# Side-chain substitutions in a minibinder against a Streptomyces protein

A bulky tryptophan, carried on a loop, is the most distinctive residue of this site on a peptidoglycan binding-like domain-containing protein from Streptomyces. The site also offers the edge of a β-strand and a helix near the N-terminus.

Target sequence: MKLKRTLASLGAVAALTLGALTTGTATAGAAMPNCSGYAKYLDRAGYYVNIPTDGQQGSNFCAMRRGASGEQVRSLQETLWQCYGQRIDSDGQFGPATETALKRVQSALNLSADGVYGPQTRDALKWNWNLWTTGGHRCLRLTEAPGPLS

Starting minibinder, 94 residues: SIEEVIKIGKEELEEVIKEIEEAKSEKEAKELAKEGLEILFAILENMFSLKNGGKPGKIVITIDKEKNSTPEEIMKKLSPEEVLELLKLYAKII

The predicted pose of the binder on its target:
Amino acid sequence: MKLKRTLASLGAVAALTLGALTTGTATAGAAMPNCSGYAKYLDRAGYYVNIPTDGQQGSNFCAMRRGASGEQVRSLQETLWQCYGQRIDSDGQFGPATETALKRVQSALNLSADGVYGPQTRDALKWNWNLWTTGGHRCLRLTEAPGPLS
Amino acid sequence: SIEEVIKIGKEELEEVIKEIEEAKSEKEAKELAKEGLEILFAILENMFSLKNGGKPGKIVITIDKEKNSTPEEIMKKLSPEEVLELLKLYAKII
Repeated sequence: MKLKRTLASLGAVAALTLGALTTGTATAGAAMPNCSGYAKYLDRAGYYVNIPTDGQQGSNFCAMRRGASGEQVRSLQETLWQCYGQRIDSDGQFGPATETALKRVQSALNLSADGVYGPQTRDALKWNWNLWTTGGHRCLRLTEAPGPLS
Repeated sequence: SIEEVIKIGKEELEEVIKEIEEAKSEKEAKELAKEGLEILFAILENMFSLKNGGKPGKIVITIDKEKNSTPEEIMKKLSPEEVLELLKLYAKII
């Protein structure tokens, strides 16, 4: 017997429709919007990381720099500290220390060391993935996340 | 309550996993796999709401690094068998 499932019909559908609307407006307004939000990226091994996005339902095609604040900044700061040894506070405030640390890491990755987080830096970073159930972590690029479908 | 929704969602996820394993056609398997993803996303969004003080969080599966991975978009990239394995993984974790 097949039962109608209320959770799937209520939760997932509503969230997905909001995401589509934000994508359309971002491309019309500017070359690259600010990373003002984040999304939880999940891998196939039970890890997650918060990746900066253009708003709550937006894309990961965004930039952020000195003056930015929020969980997306804190997630970058954790990555710089845990995966690149940059001893900065993970306070969610993109200040001078975060800018300096990002420049150092960008230089080490052979990127333009401009202290501005954007899609090139996003893809080059080994992010600090956190184990969902315990405090374990791994340093992997988004394309290297353990347990993609292969 | 959010806790009850999560508990019910976990039970529904386990049921849909069994239904996918027993599906008699690819069309049935695809429909069930999509429904399973919708249940999983609802569970995760409610769990993240608890951690974020009631604020909703967007979920992305890393099989598409560009932007939001909807159940529909995931079904374009994954077979029902691959979705089944993803559902089983997260059923153990959550």

Every structure and outcome here came from computation, with nothing measured at the bench.

In the starting design, the binder's first strand paired with the target's backbone at K40 and L42. Its first two helices met target R5 and L7, its fourth lay against target R44, and its second and fourth both reached the tryptophan, W132.

## 1. T to I at position 70

Changing T to I at position 70 was predicted to weaken binding greatly, so the start remained the running best. Binder T70 lay in a loop without lasting target contact, yet the mutant could not be placed reliably. Contacts do not explain this; the threonine may have supported the binder's own fold.

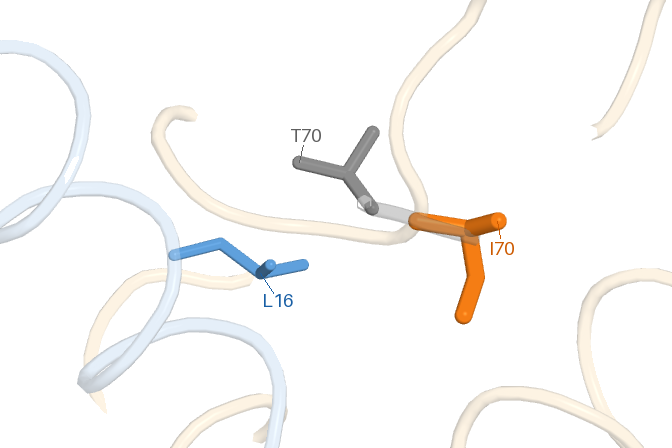
T to I at position 70, overlaid on the earlier pose near target L16, with the old side chain gray, the new one orange and target residues blue. Each close-up shows one of several predicted models, with close polar atoms joined by dashes; a bond that most other predictions lack is treated as absent in the text.

## 2. Y to I at position 90

Predicted binding fell sharply with Y to I at position 90, which was discarded. In the binder's fourth helix, Y90 had rested on target L42 and hydrogen-bonded to the backbone of target D43. Isoleucine lacks both the reach and the hydroxyl, which may be why no convincing complex emerged.

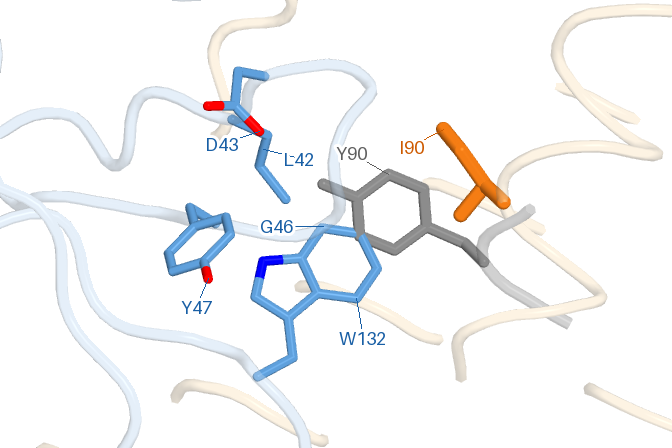
Y to I at position 90, with target L42, D43 and W132.

## 3. E to V at position 35

The substitution E to V at position 35 left predicted binding about the same and was not kept. The binder's second helix lost a salt bridge to target R5, and the pose shifted, parting binder V5 from target L7 and bringing binder L89 onto target A45. That salt bridge appeared dispensable.

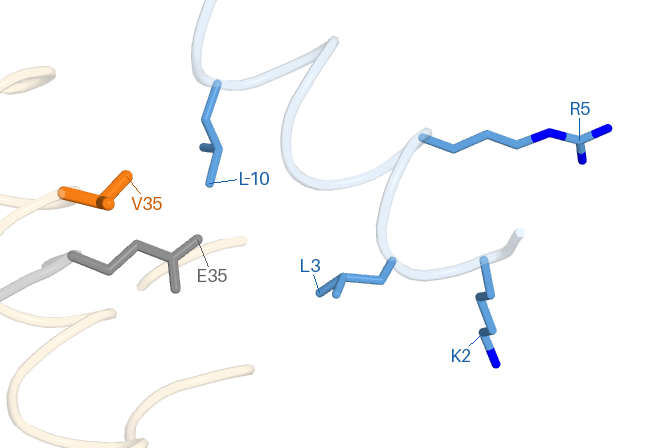
E to V at position 35, with target L3, R5 and L10.

## 4. I to L at position 93

With I to L at position 93, modelled binding hardly changed, and the running best stood. In the fourth helix, leucine held on to target W132 but let go of G46, while binder Y90 also reached the tryptophan. Either aliphatic shape seemed adequate.

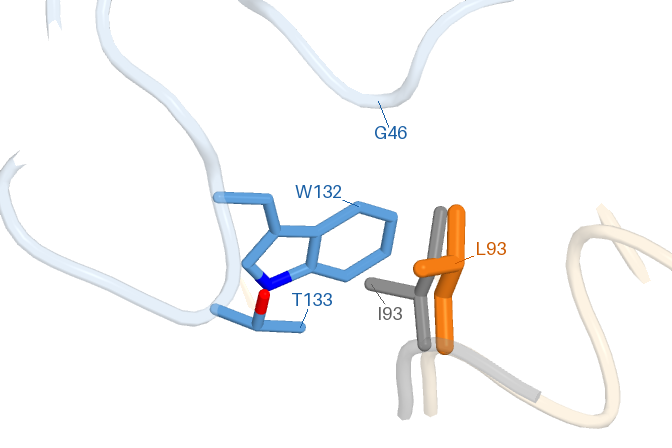
I to L at position 93, with target G46, W132 and T133.

## 5. G to V at position 57

Changing G to V at position 57 was predicted to strengthen binding greatly, and this mutant became the running best. The loop glycine had only grazed target Q56, whereas valine settled against target Y38. The pose shifted, bringing binder N52, I63 and I94 against target Y38, R44 and W132, respectively, at the cost of a hydrogen bond from binder T62 to the target's L42 backbone. Valine probably helped by covering the aromatic ring and perhaps by stiffening the loop.

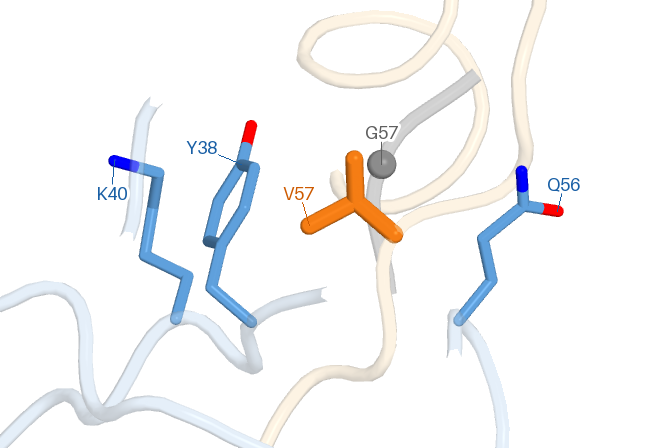
G to V at position 57, with target Y38, K40 and Q56.

## 6. V to A at position 5

Predicted binding was indifferent to V to A at position 5, so valine stayed. Shortening this side chain in the binder's first helix removed its contact with target L7, suggesting that this contact contributed little.

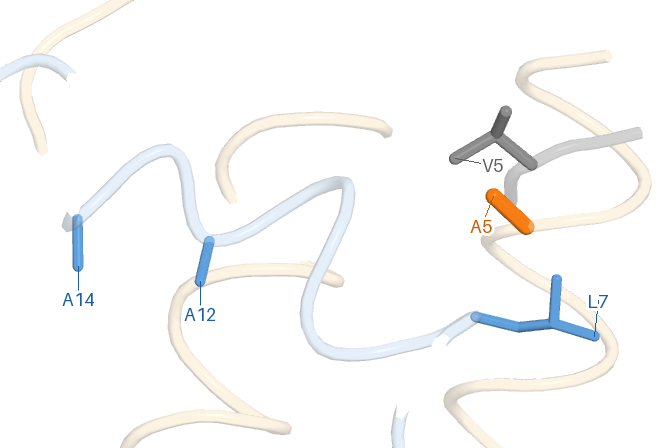
V to A at position 5, with target L7, A12 and A14.

## 7. P to Y at position 56

The substitution P to Y at position 56 was predicted to strengthen binding and joined V57 in the running best. The loop proline had brushed target Q56 and Q57; tyrosine lightly touched target Y38, G55, Q56 and G58. Elsewhere, binder K58 settled on target G58 and binder E82 formed a salt bridge with target R44, while some packing on target R5, L42 and W132 disappeared. Since the ring made only glancing contact, the benefit may have been indirect.

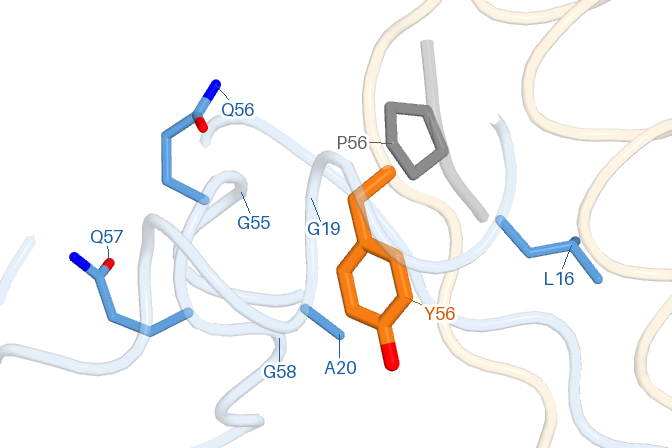
P to Y at position 56, with target G55, Q56, Q57 and G58.

## 8. K to G at position 65

Changing K to G at position 65 had little effect on predicted binding and was not carried forward. The loop lysine had lain against target T143 and E144, whereas glycine made a main-chain hydrogen bond with target A145. Together with packing regained on target R5 and L42, this may have offset the missing side chain.

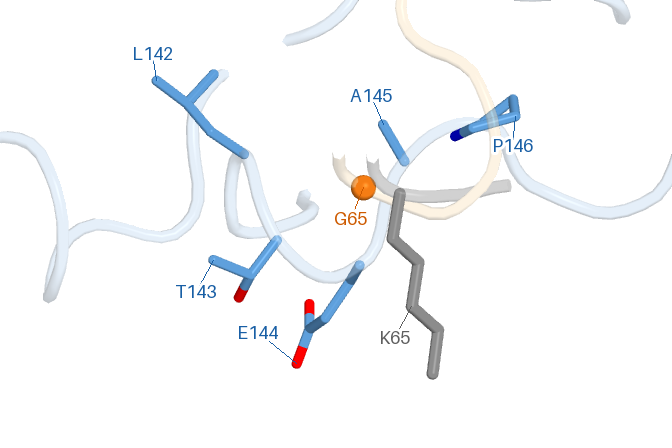
K to G at position 65, with target T143, E144 and A145.

## 9. K to R at position 67

The mutant carrying K to R at position 67 was predicted to bind more weakly and was dropped. From the binder's second strand, lysine had contacted target Y41 and L142 and hydrogen-bonded to the latter's backbone. Arginine kept Y41, lost L142 and came close to the positively charged target R122. Lost contacts and repulsion plausibly made this conservative exchange costly.

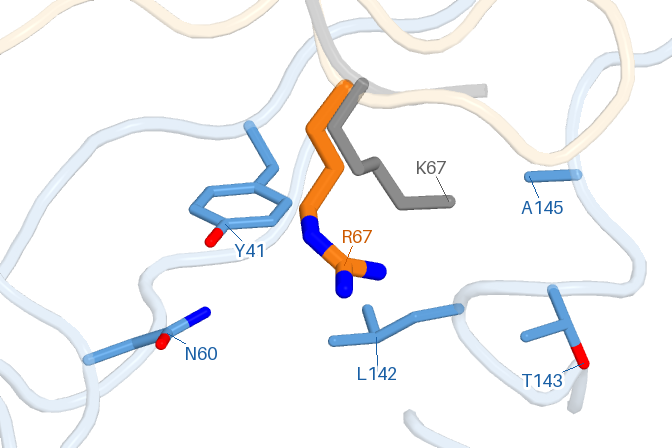
K to R at position 67, with target Y41, L142 and A145.

## 10. E to D at position 19

Modelled binding held steady with E to D at position 19, and the running best was unchanged. Although shorter, aspartate preserved the salt bridge from the binder's first helix to target R5.

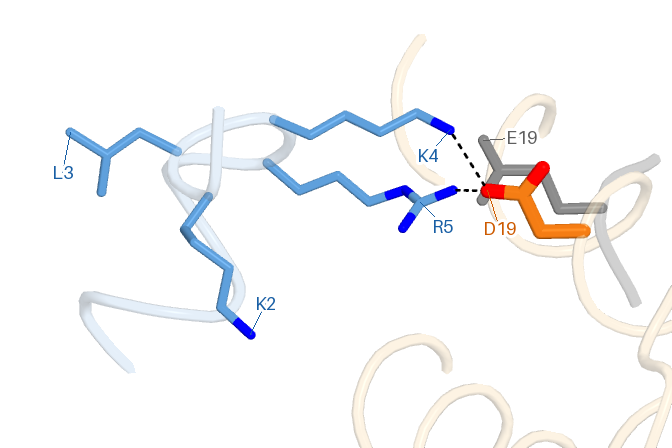
E to D at position 19, with target K2, L3, K4 and R5.

## 11. E to I at position 31

The substitution E to I at position 31 was predicted to be roughly neutral and was set aside. Neither side chain at this position in the second helix engaged the target consistently, so the added hydrophobic surface apparently found no partner.

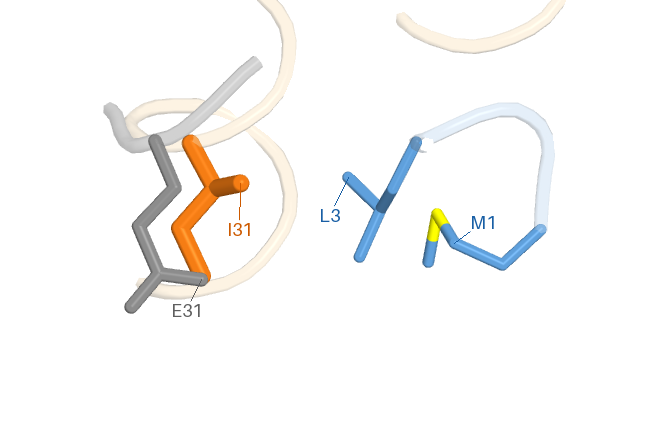
E to I at position 31, with target M1 and L3.

## 12. N to R at position 52

Changing N to R at position 52 was predicted to weaken binding severely, so asparagine stayed. In the running best, this second-helix residue only skimmed target Y38. Arginine packed against that ring, and binder E35 and L44 gained contacts with target R5 and W132. These gains do not explain the result, though a long, charged side chain may be costly to accommodate here.

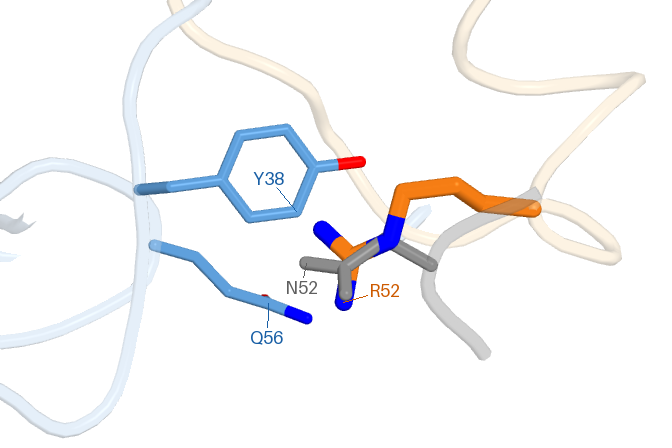
N to R at position 52, with target Y38 and Q56.

## 13. E to W at position 15

Predicted binding weakened with E to W at position 15, which was not kept. Glutamate in the first helix had scarcely reached target L3 and R5; tryptophan lay against target K2 and L3, and the pose shifted. Contacts formed with target Q57, W132 and T133, but binder K58, I61 and I63 lost their packing on target G58, L42 and R44. Gains at the periphery seem to have disturbed the fit around the paired strand.

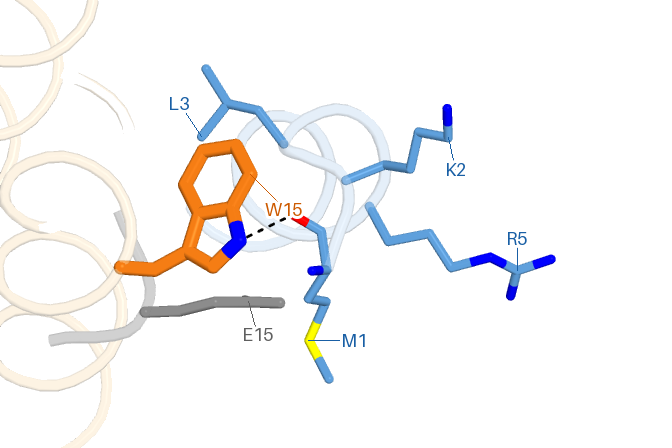
E to W at position 15, with target K2, L3 and R5.

## 14. E to P at position 12

The substitution E to P at position 12 was predicted to weaken binding drastically and was rejected. Glutamate had leaned on target R5 and L7, and the mutant had no dependable placement. Proline cannot donate a backbone hydrogen bond, so it probably disrupted the binder's first helix.

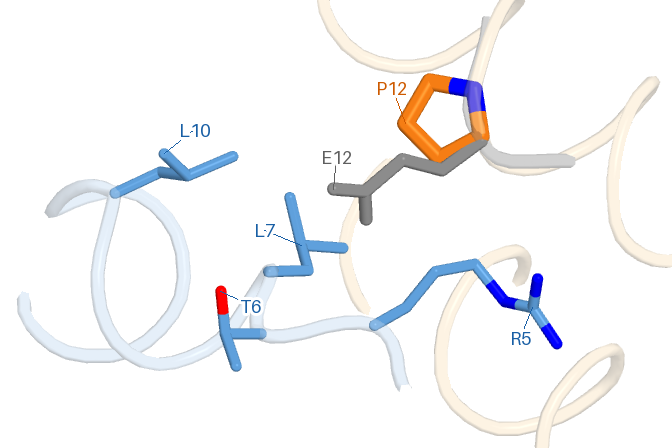
E to P at position 12, overlaid on the earlier pose near target R5, T6, L7 and L10.

## 15. F to E at position 48

Changing F to E at position 48 was predicted to strengthen binding, giving a new running best that retained Y56 and V57. Phenylalanine in the second helix had rested against target K40 and W132. Glutamate gave up the tryptophan but stayed against K40, adding a salt bridge to it and a hydrogen bond to target Y38. Binder V57 also reached target A39. A carboxylate complements both a lysine's charge and a tyrosine's hydroxyl, which apparently outweighed the aromatic packing.

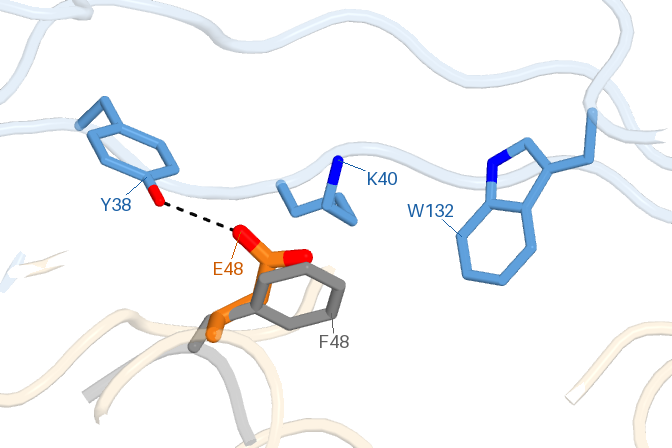
F to E at position 48, with target Y38, K40 and W132.

## 16. I to M at position 61

With I to M at position 61, predicted binding was essentially unchanged, and isoleucine stayed. In the first strand, methionine kept the contact with target L42 and extended to D43. Binder I59 regained target L42, while binder T62 and L89 lost target P146 and R44, in what looked like an even trade.

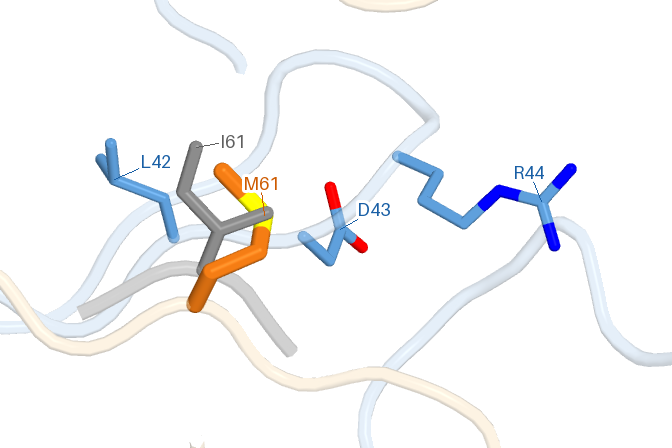
I to M at position 61, with target L42, D43 and R44.

## The best design and what the target favors

The best design combined G to V at position 57, P to Y at position 56 and F to E at position 48. It had a confidently modelled interface and was predicted to bind far more strongly than the start.

Final sequence: SIEEVIKIGKEELEEVIKEIEEAKSEKEAKELAKEGLEILFAILENMESLKNGGKYVKIVITIDKEKNSTPEEIMKKLSPEEVLELLKLYAKII

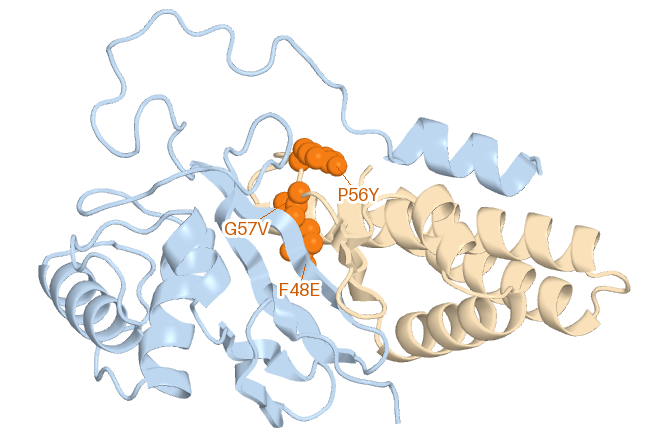
The final complex, with the target pale blue, the binder pale orange and side chains that differ from the start as orange spheres.

The predictions favor a binder that pairs its backbone with target K40 and L42, through positions 58, 60 and 62, and complements the side chains around that strand. Near target Y38 and K40, they favor a compact hydrophobic residue at binder position 57, an acid at 48 and tyrosine over proline at 56. They also favor keeping tyrosine at 90 and lysine at 67, each combining packing with hydrogen bonding to the target's backbone. In the final model, binder E82 and aliphatic side chains surrounded target R44, while binder I93 lay against target W132.

Individual contacts with the target's N-terminal helix seemed less important, since binder positions 5, 19 and 35 tolerated the changes tried. The predictions argue against proline at binder position 12, tryptophan at 15, arginine at 52 or 67, and isoleucine at 70 or 90.